# Swapping side chains in a minibinder for an alpha/beta hydrolase

The target is an alpha/beta hydrolase family protein from Pseudomonadota.

Target sequence: MSKQILFVQGGGEGVHDAWDDRLVRSLERELGREYTILYPRMPDEADPRYSSWKAALLDEFDDLDDGTILIGHSLGGAILIHVLVEQRPKRMLGAISLIAAPFFGGGGWQSDEIEPLTVTAQRLPADVPVHLYHGTADDIVPIEHLQLYAKAIPQATIHVLANRDHQLNNGLSDVARDIRDVF

Starting binder: SKEEYKRRFKELVERAKREARTLEEKRAFLEEFAALALAYEEKFGPTREALVLFQATAVYRTLVEEQ

Every structure and outcome here is a computed prediction, not a laboratory measurement.

## Lys6Asn, Pro46Arg and Thr47Tyr

Problem: Are Lys6Asn, Pro46Arg and Thr47Tyr together predicted to help or hurt binding?

Solution: They hurt badly. In the parent, here the starting binder, Lys6 in helix 1 forms a salt bridge with target Asp47, while loop residues Pro46 and Thr47 respectively lean on and graze target Trp109. The mutant cannot be placed reliably, and no single swap can be blamed.

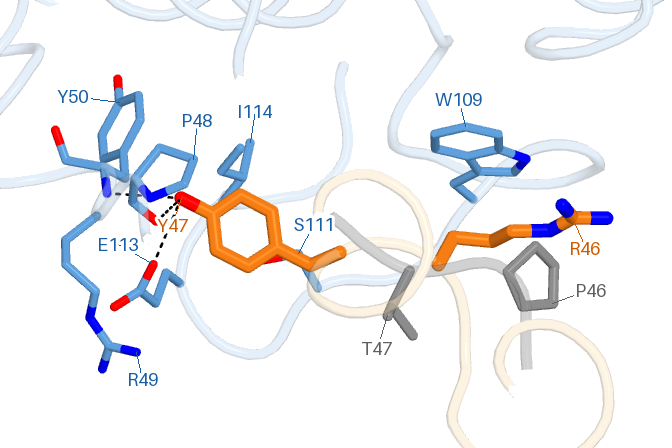
Thr47Tyr and Pro46Arg near target Trp109 and Ser111, with old side chains gray, new ones orange and target residues blue. The close-ups each come from a single predicted structure, whose polar contacts are dashed; the discussion ignores those that don't recur across predictions.

## Val52Ala, Val59Gln and Thr62Ile

Problem: Does the Val52Ala, Val59Gln, Thr62Ile mutant retain less predicted affinity than the parent?

Solution: Yes, far less. Along the parent's helix 3, Val52 meets target Gly11 and Pro48, Val59 meets Gly14, Val15 and Trp19, and Thr62 also touches Trp19. The mutant has no dependable binding position. Polar glutamine may suit Val59's greasy patch poorly, but that swap is not isolated.

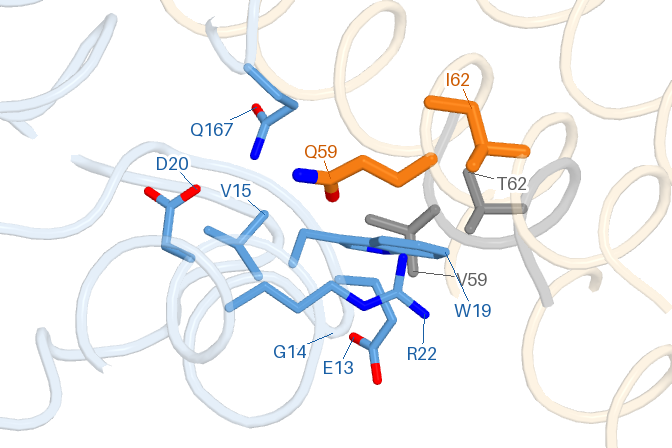
Val59Gln and Thr62Ile beside target Val15 and Trp19.

## Ala20Gly

Problem: Will the modelled target be bound less tightly after Ala20Gly?

Solution: No, about equally tightly. Neither side of this loop swap makes lasting contact with the target. The parent keeps alanine.

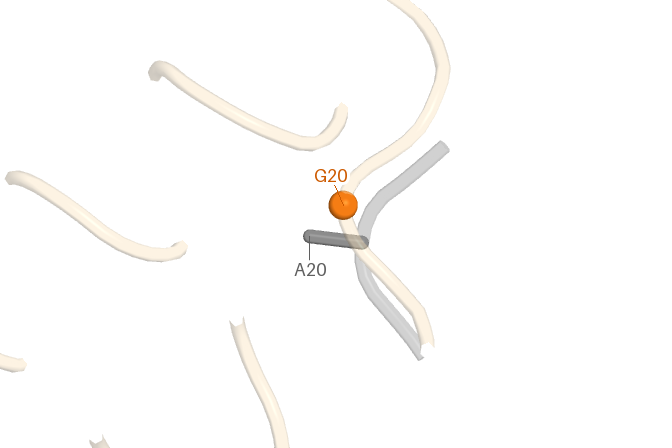
Ala20Gly, with no target residue close enough to draw.

## Ala34Glu

Problem: Does Ala34Glu, in helix 2, help or hurt predicted binding?

Solution: It helps, and the mutant becomes the parent. Neither alanine nor glutamate steadily touches the target, so the contacts leave the gain unexplained.

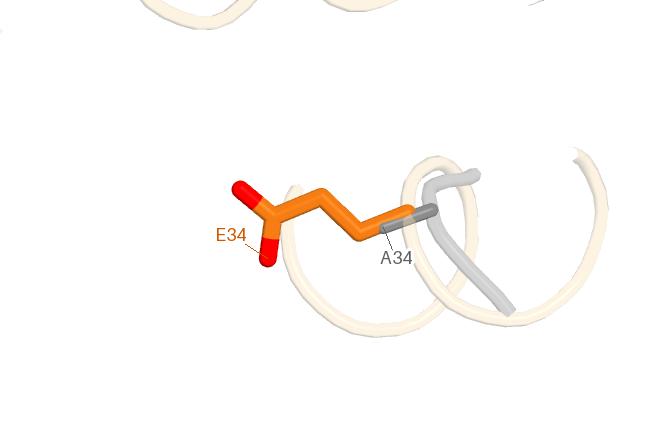
Ala34Glu, with no target residue within drawing range.

## Leu51Phe

Problem: Does Leu51Phe, in helix 3, leave less predicted affinity than the parent has?

Solution: Yes, much less. Leucine nestles against target Leu75, Pro102 and Trp109. Phenylalanine trades Pro102 for Ile140 and Val141. Binder Leu63 gains target Ala18, but binder Val52 and Thr62 lose target Gly11 and Trp19, suggesting that the bulky ring shifts the helix. Leucine stays.

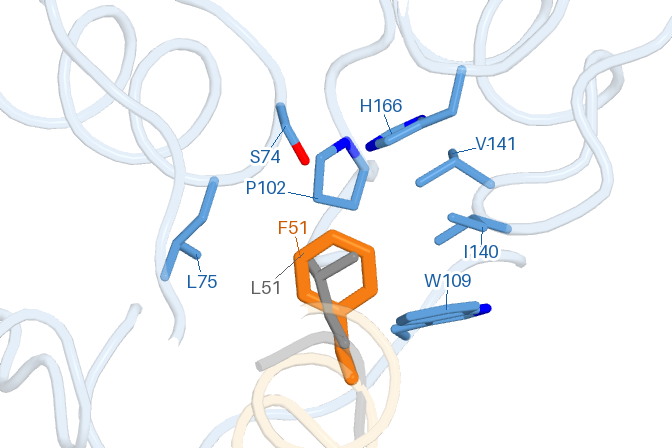
Leu51Phe among target Leu75, Pro102, Trp109 and Ile140.

## Arg48Leu

Problem: Is the target expected to be held less tightly after Arg48Leu, in helix 3?

Solution: No, more tightly. Arginine makes a salt bridge with target Glu113 and a hydrogen bond to the Pro48 backbone, but sits near the target's positive Arg49. Leucine gives up both bonds and keeps the hydrophobic contacts with target Leu75 and Phe104. Binder Glu49 also no longer sits near negative target Asp112. Relief from repulsion plausibly outweighs the lost bonds, and Leu48 joins the parent.

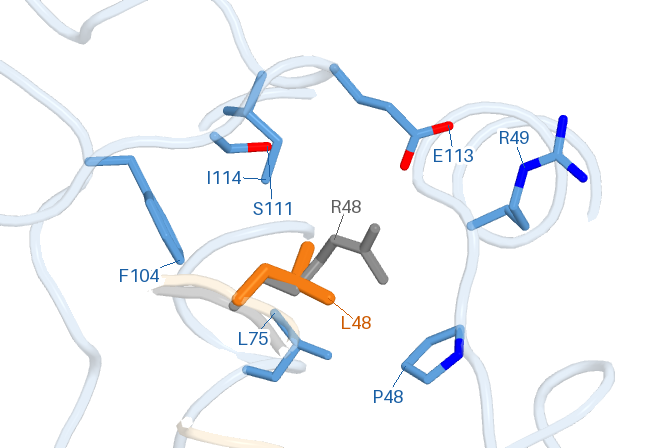
Arg48Leu near target Arg49, Leu75, Phe104 and Glu113.

## Lys6Gln, Leu48Glu and Leu51Phe

Problem: Do Lys6Gln, Leu48Glu and Leu51Phe help or hurt modelled binding?

Solution: They hurt severely, leaving the binder's position uncertain. The swaps remove the charge that pairs with target Asp47 and put an acid where leucine meets target Leu75 and Phe104. Leu51Phe, already damaging alone, may be enough to explain the loss.

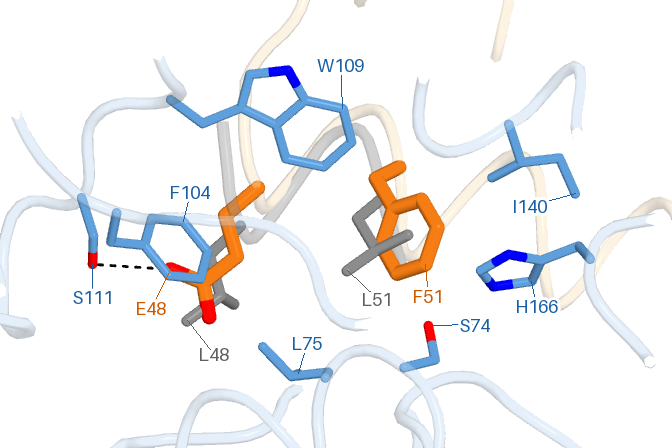
Leu51Phe and Leu48Glu near target Leu75, Phe104 and Trp109.

## Tyr40His

Problem: Does the Tyr40His mutant retain less computed affinity than the parent?

Solution: No, about the same. Neither ring at this helix 2 position engages the target consistently, and the parent is unchanged.

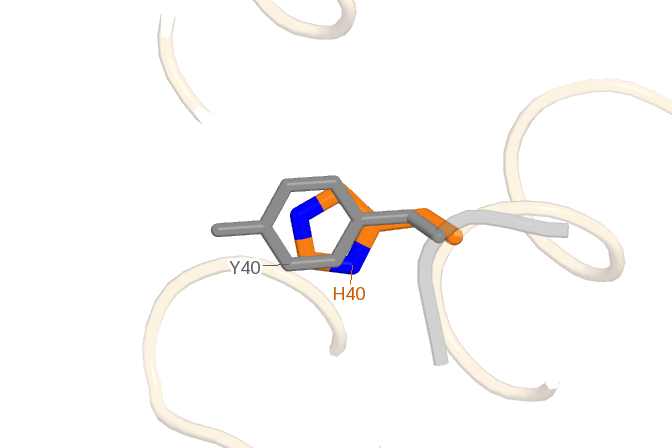
Tyr40His, with no target residue near enough to show.

## Phe54Ile

Problem: Will Phe54Ile, in helix 3, loosen the predicted hold on the target?

Solution: No, it tightens it. Phenylalanine only brushes target Ile140, whereas isoleucine settles against it. The branched side chain apparently fits this hydrophobic neighbor better than a flat ring. Ile54 is carried forward.

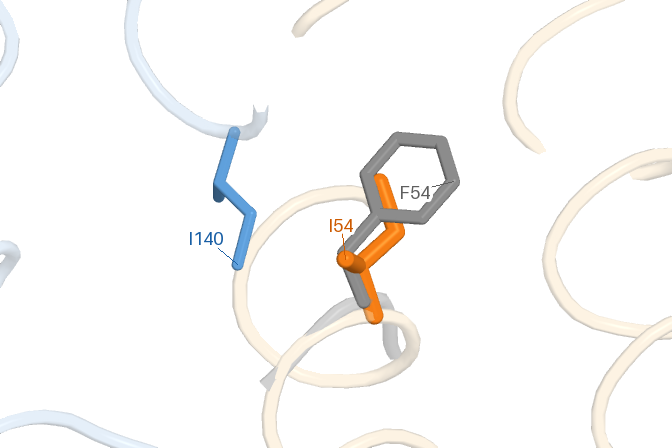
Phe54Ile beside target Ile140.

## Leu48Tyr, Val59Pro and Leu63Phe

Problem: Are Leu48Tyr, Val59Pro and Leu63Phe, all in helix 3, predicted to help or hurt binding?

Solution: They hurt greatly, and no trustworthy complex emerges. Rings replace the leucines touching target Leu75, Phe104 and Ala18, and proline replaces the valine against target Trp19. Proline disrupts helical hydrogen bonding, making it a likely but unproven culprit.

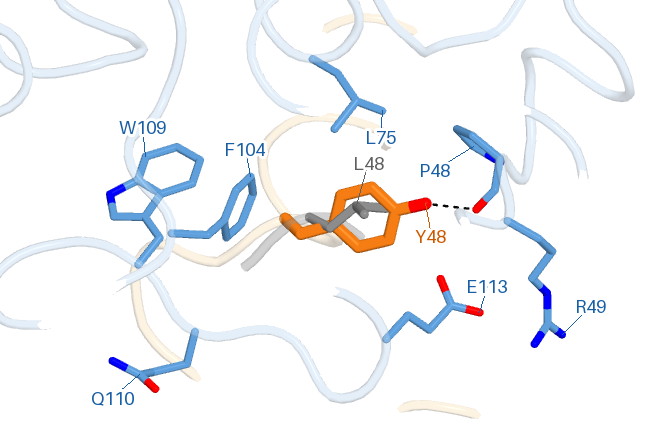
Leu48Tyr near target Leu75, Phe104 and Trp109.

## Val13Arg

Problem: Does the helix 1 mutant Val13Arg retain less predicted affinity than the parent?

Solution: Yes, less, so valine stays. Both side chains touch target Glu13, and arginine even adds a salt bridge to it. The contacts don't explain the loss, but they show that an added charge pair is no guarantee.

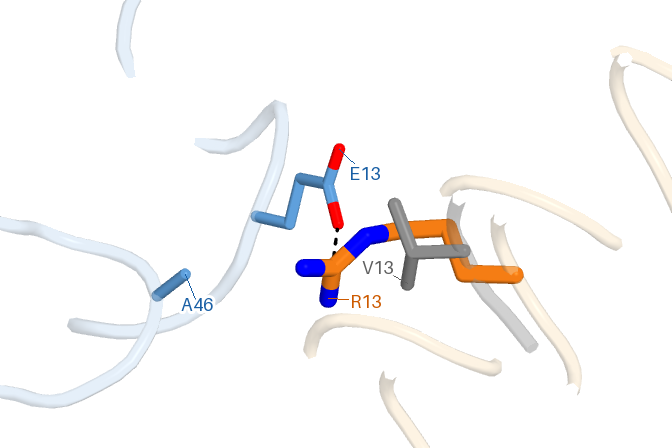
Val13Arg near target Glu13 and Ala46.

## Glu66Ser

Problem: Will the modelled target be bound less tightly after Glu66Ser, at the end of helix 3?

Solution: Yes, less tightly. Glutamate forms a salt bridge with target Arg22, while short, neutral serine makes no steady contact. The missing bridge is the likely cost, and Glu66 remains.

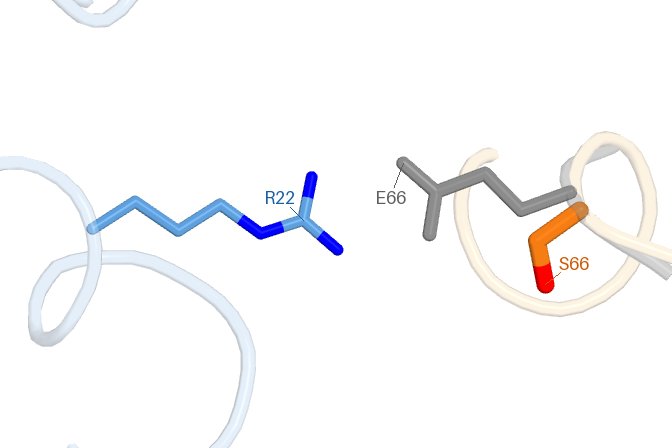
Glu66Ser and target Arg22.

## Val52Ala, Gln55Ser and Ala58Lys

Problem: Do the helix 3 swaps Val52Ala, Gln55Ser and Ala58Lys help or hurt predicted binding?

Solution: They help, and all three enter the parent. Ala52 keeps target Pro48 but lets go of Gly11. Gln55 skims a broad stretch of the target, whereas Ser55 rests on Trp19. Lys58 keeps alanine's contact with target Trp19, reaches Ile140 and forms a salt bridge with Asp139.

Elsewhere, binder Lys6 adds close contact with target Asp47, binder Leu48 and Thr62 lose target Phe104 and Trp19, and binder Glu49 nears negative target Glu113. Smaller side chains may seat the helix better while lysine anchors it, but the credit cannot be divided.

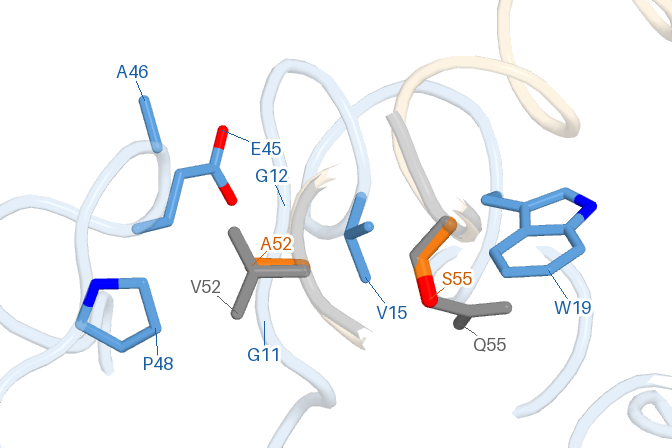
Val52Ala and Gln55Ser near target Gly11, Trp19 and Pro48.

## Ala52Asn

Problem: Does the Ala52Asn mutant retain less computed affinity than the parent?

Solution: Yes, less. Asparagine keeps target Pro48 and recovers Gly11, and binder Leu48 regains target Phe104. Despite these contacts, a larger, polar side chain seems ill suited here, perhaps because its amide finds no hydrogen-bond partner. Alanine stays.

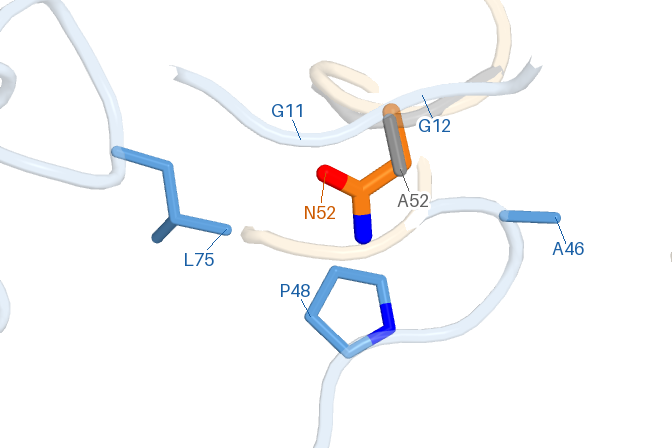
Ala52Asn near target Gly11 and Pro48.

## Leu51Tyr

Problem: Is the target expected to be bound less tightly after Leu51Tyr?

Solution: Yes, far less tightly. Tyrosine keeps target Leu75 and Trp109, reaches Gly11 and Ile140, and hydrogen-bonds to Ser74. Like phenylalanine, however, it loses Pro102, and binder Ser55 comes off target Trp19. Both results suggest a pocket shaped for leucine, which the parent keeps.

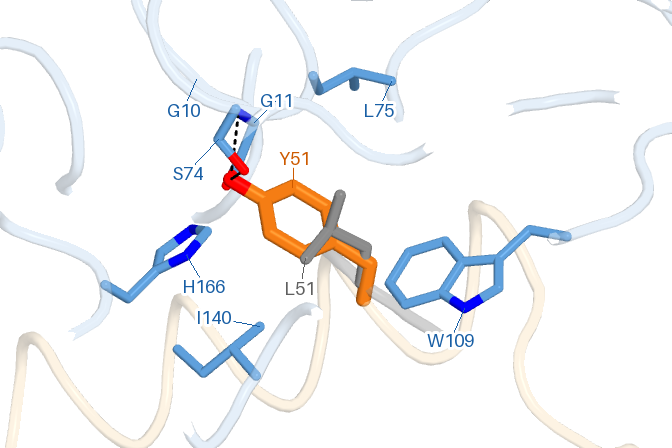
Leu51Tyr among target Ser74, Leu75, Trp109 and Ile140.

## Val13Tyr, Ala52Thr and Glu66Asp

Problem: Do Val13Tyr, Ala52Thr and Glu66Asp help or hurt modelled binding?

Solution: They hurt, and none is kept. Tyr13 still touches target Glu13, and Asp66 still pairs with target Arg22. Thr52, like asparagine, adds target Gly11 while binder Leu48 regains target Phe104. Extra bulk at position 52 could be the trouble, though the other swaps may contribute.

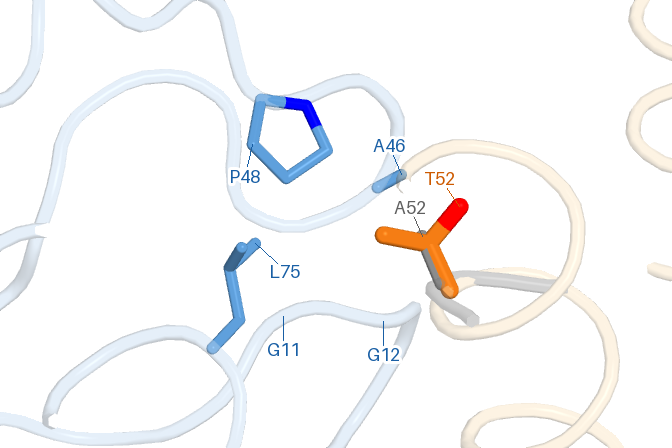
Ala52Thr near target Gly11 and Pro48.

## Pro46Asn, Leu48Gln and Ser55Pro

Problem: Does the Pro46Asn, Leu48Gln, Ser55Pro mutant retain less predicted affinity than the parent?

Solution: Yes, far less, and it cannot be positioned with confidence. Polar amides replace the nonpolar residues against target Trp109 and Leu75, and proline enters helix 3 beside target Trp19. Any of these could be responsible. The parent stands.

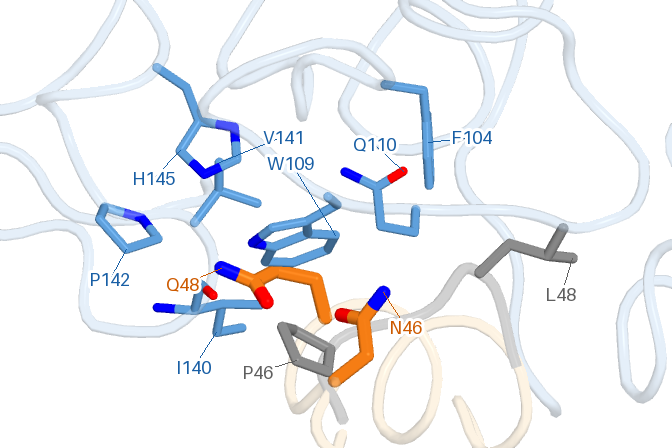
Leu48Gln and Pro46Asn, laid onto the parent's pose, near target Phe104 and Trp109.

## The best design

The best design carries Ala34Glu, Arg48Leu, Val52Ala, Phe54Ile, Gln55Ser and Ala58Lys. It is predicted to bind far better than the starting binder, with a confidently modelled interface.

Final binder: SKEEYKRRFKELVERAKREARTLEEKRAFLEEFEALALAYEEKFGPTLEALALISATKVYRTLVEEQ

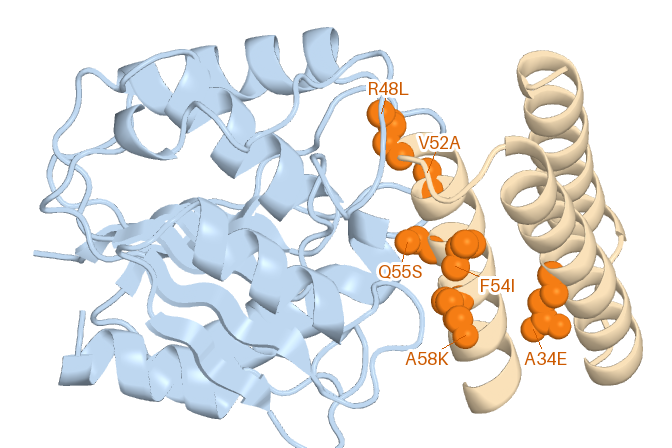
The final complex, with the target pale blue, the binder pale orange and side chains that differ from the start as orange spheres.

## What this target wants

The predictions favor an interface carried by binder helix 3, with moderately sized aliphatic side chains: Leu48 against target Leu75, Leu51 against Leu75, Pro102 and Trp109, and Ile54 against Ile140. Binder Val59 covers target Gly14, Val15 and Trp19, and binder Pro46 meets target Trp109, though neither is tested alone. Small Ala52 and Ser55 are favored in combination with Lys58.

Around this core, the best model pairs binder Lys6, Lys17, Lys58 and Glu66 with target Asp47, Glu13, Asp139 and Arg22, respectively. Only the Glu66 bridge is removed in isolation, and predicted binding suffers.

The predictions argue against aromatic rings at binder position 51, arginine at 13 or 48, asparagine at 52 and, less certainly, proline within helix 3. They reward fit over added contacts, since a new hydrogen bond or salt bridge can accompany weaker modelled binding.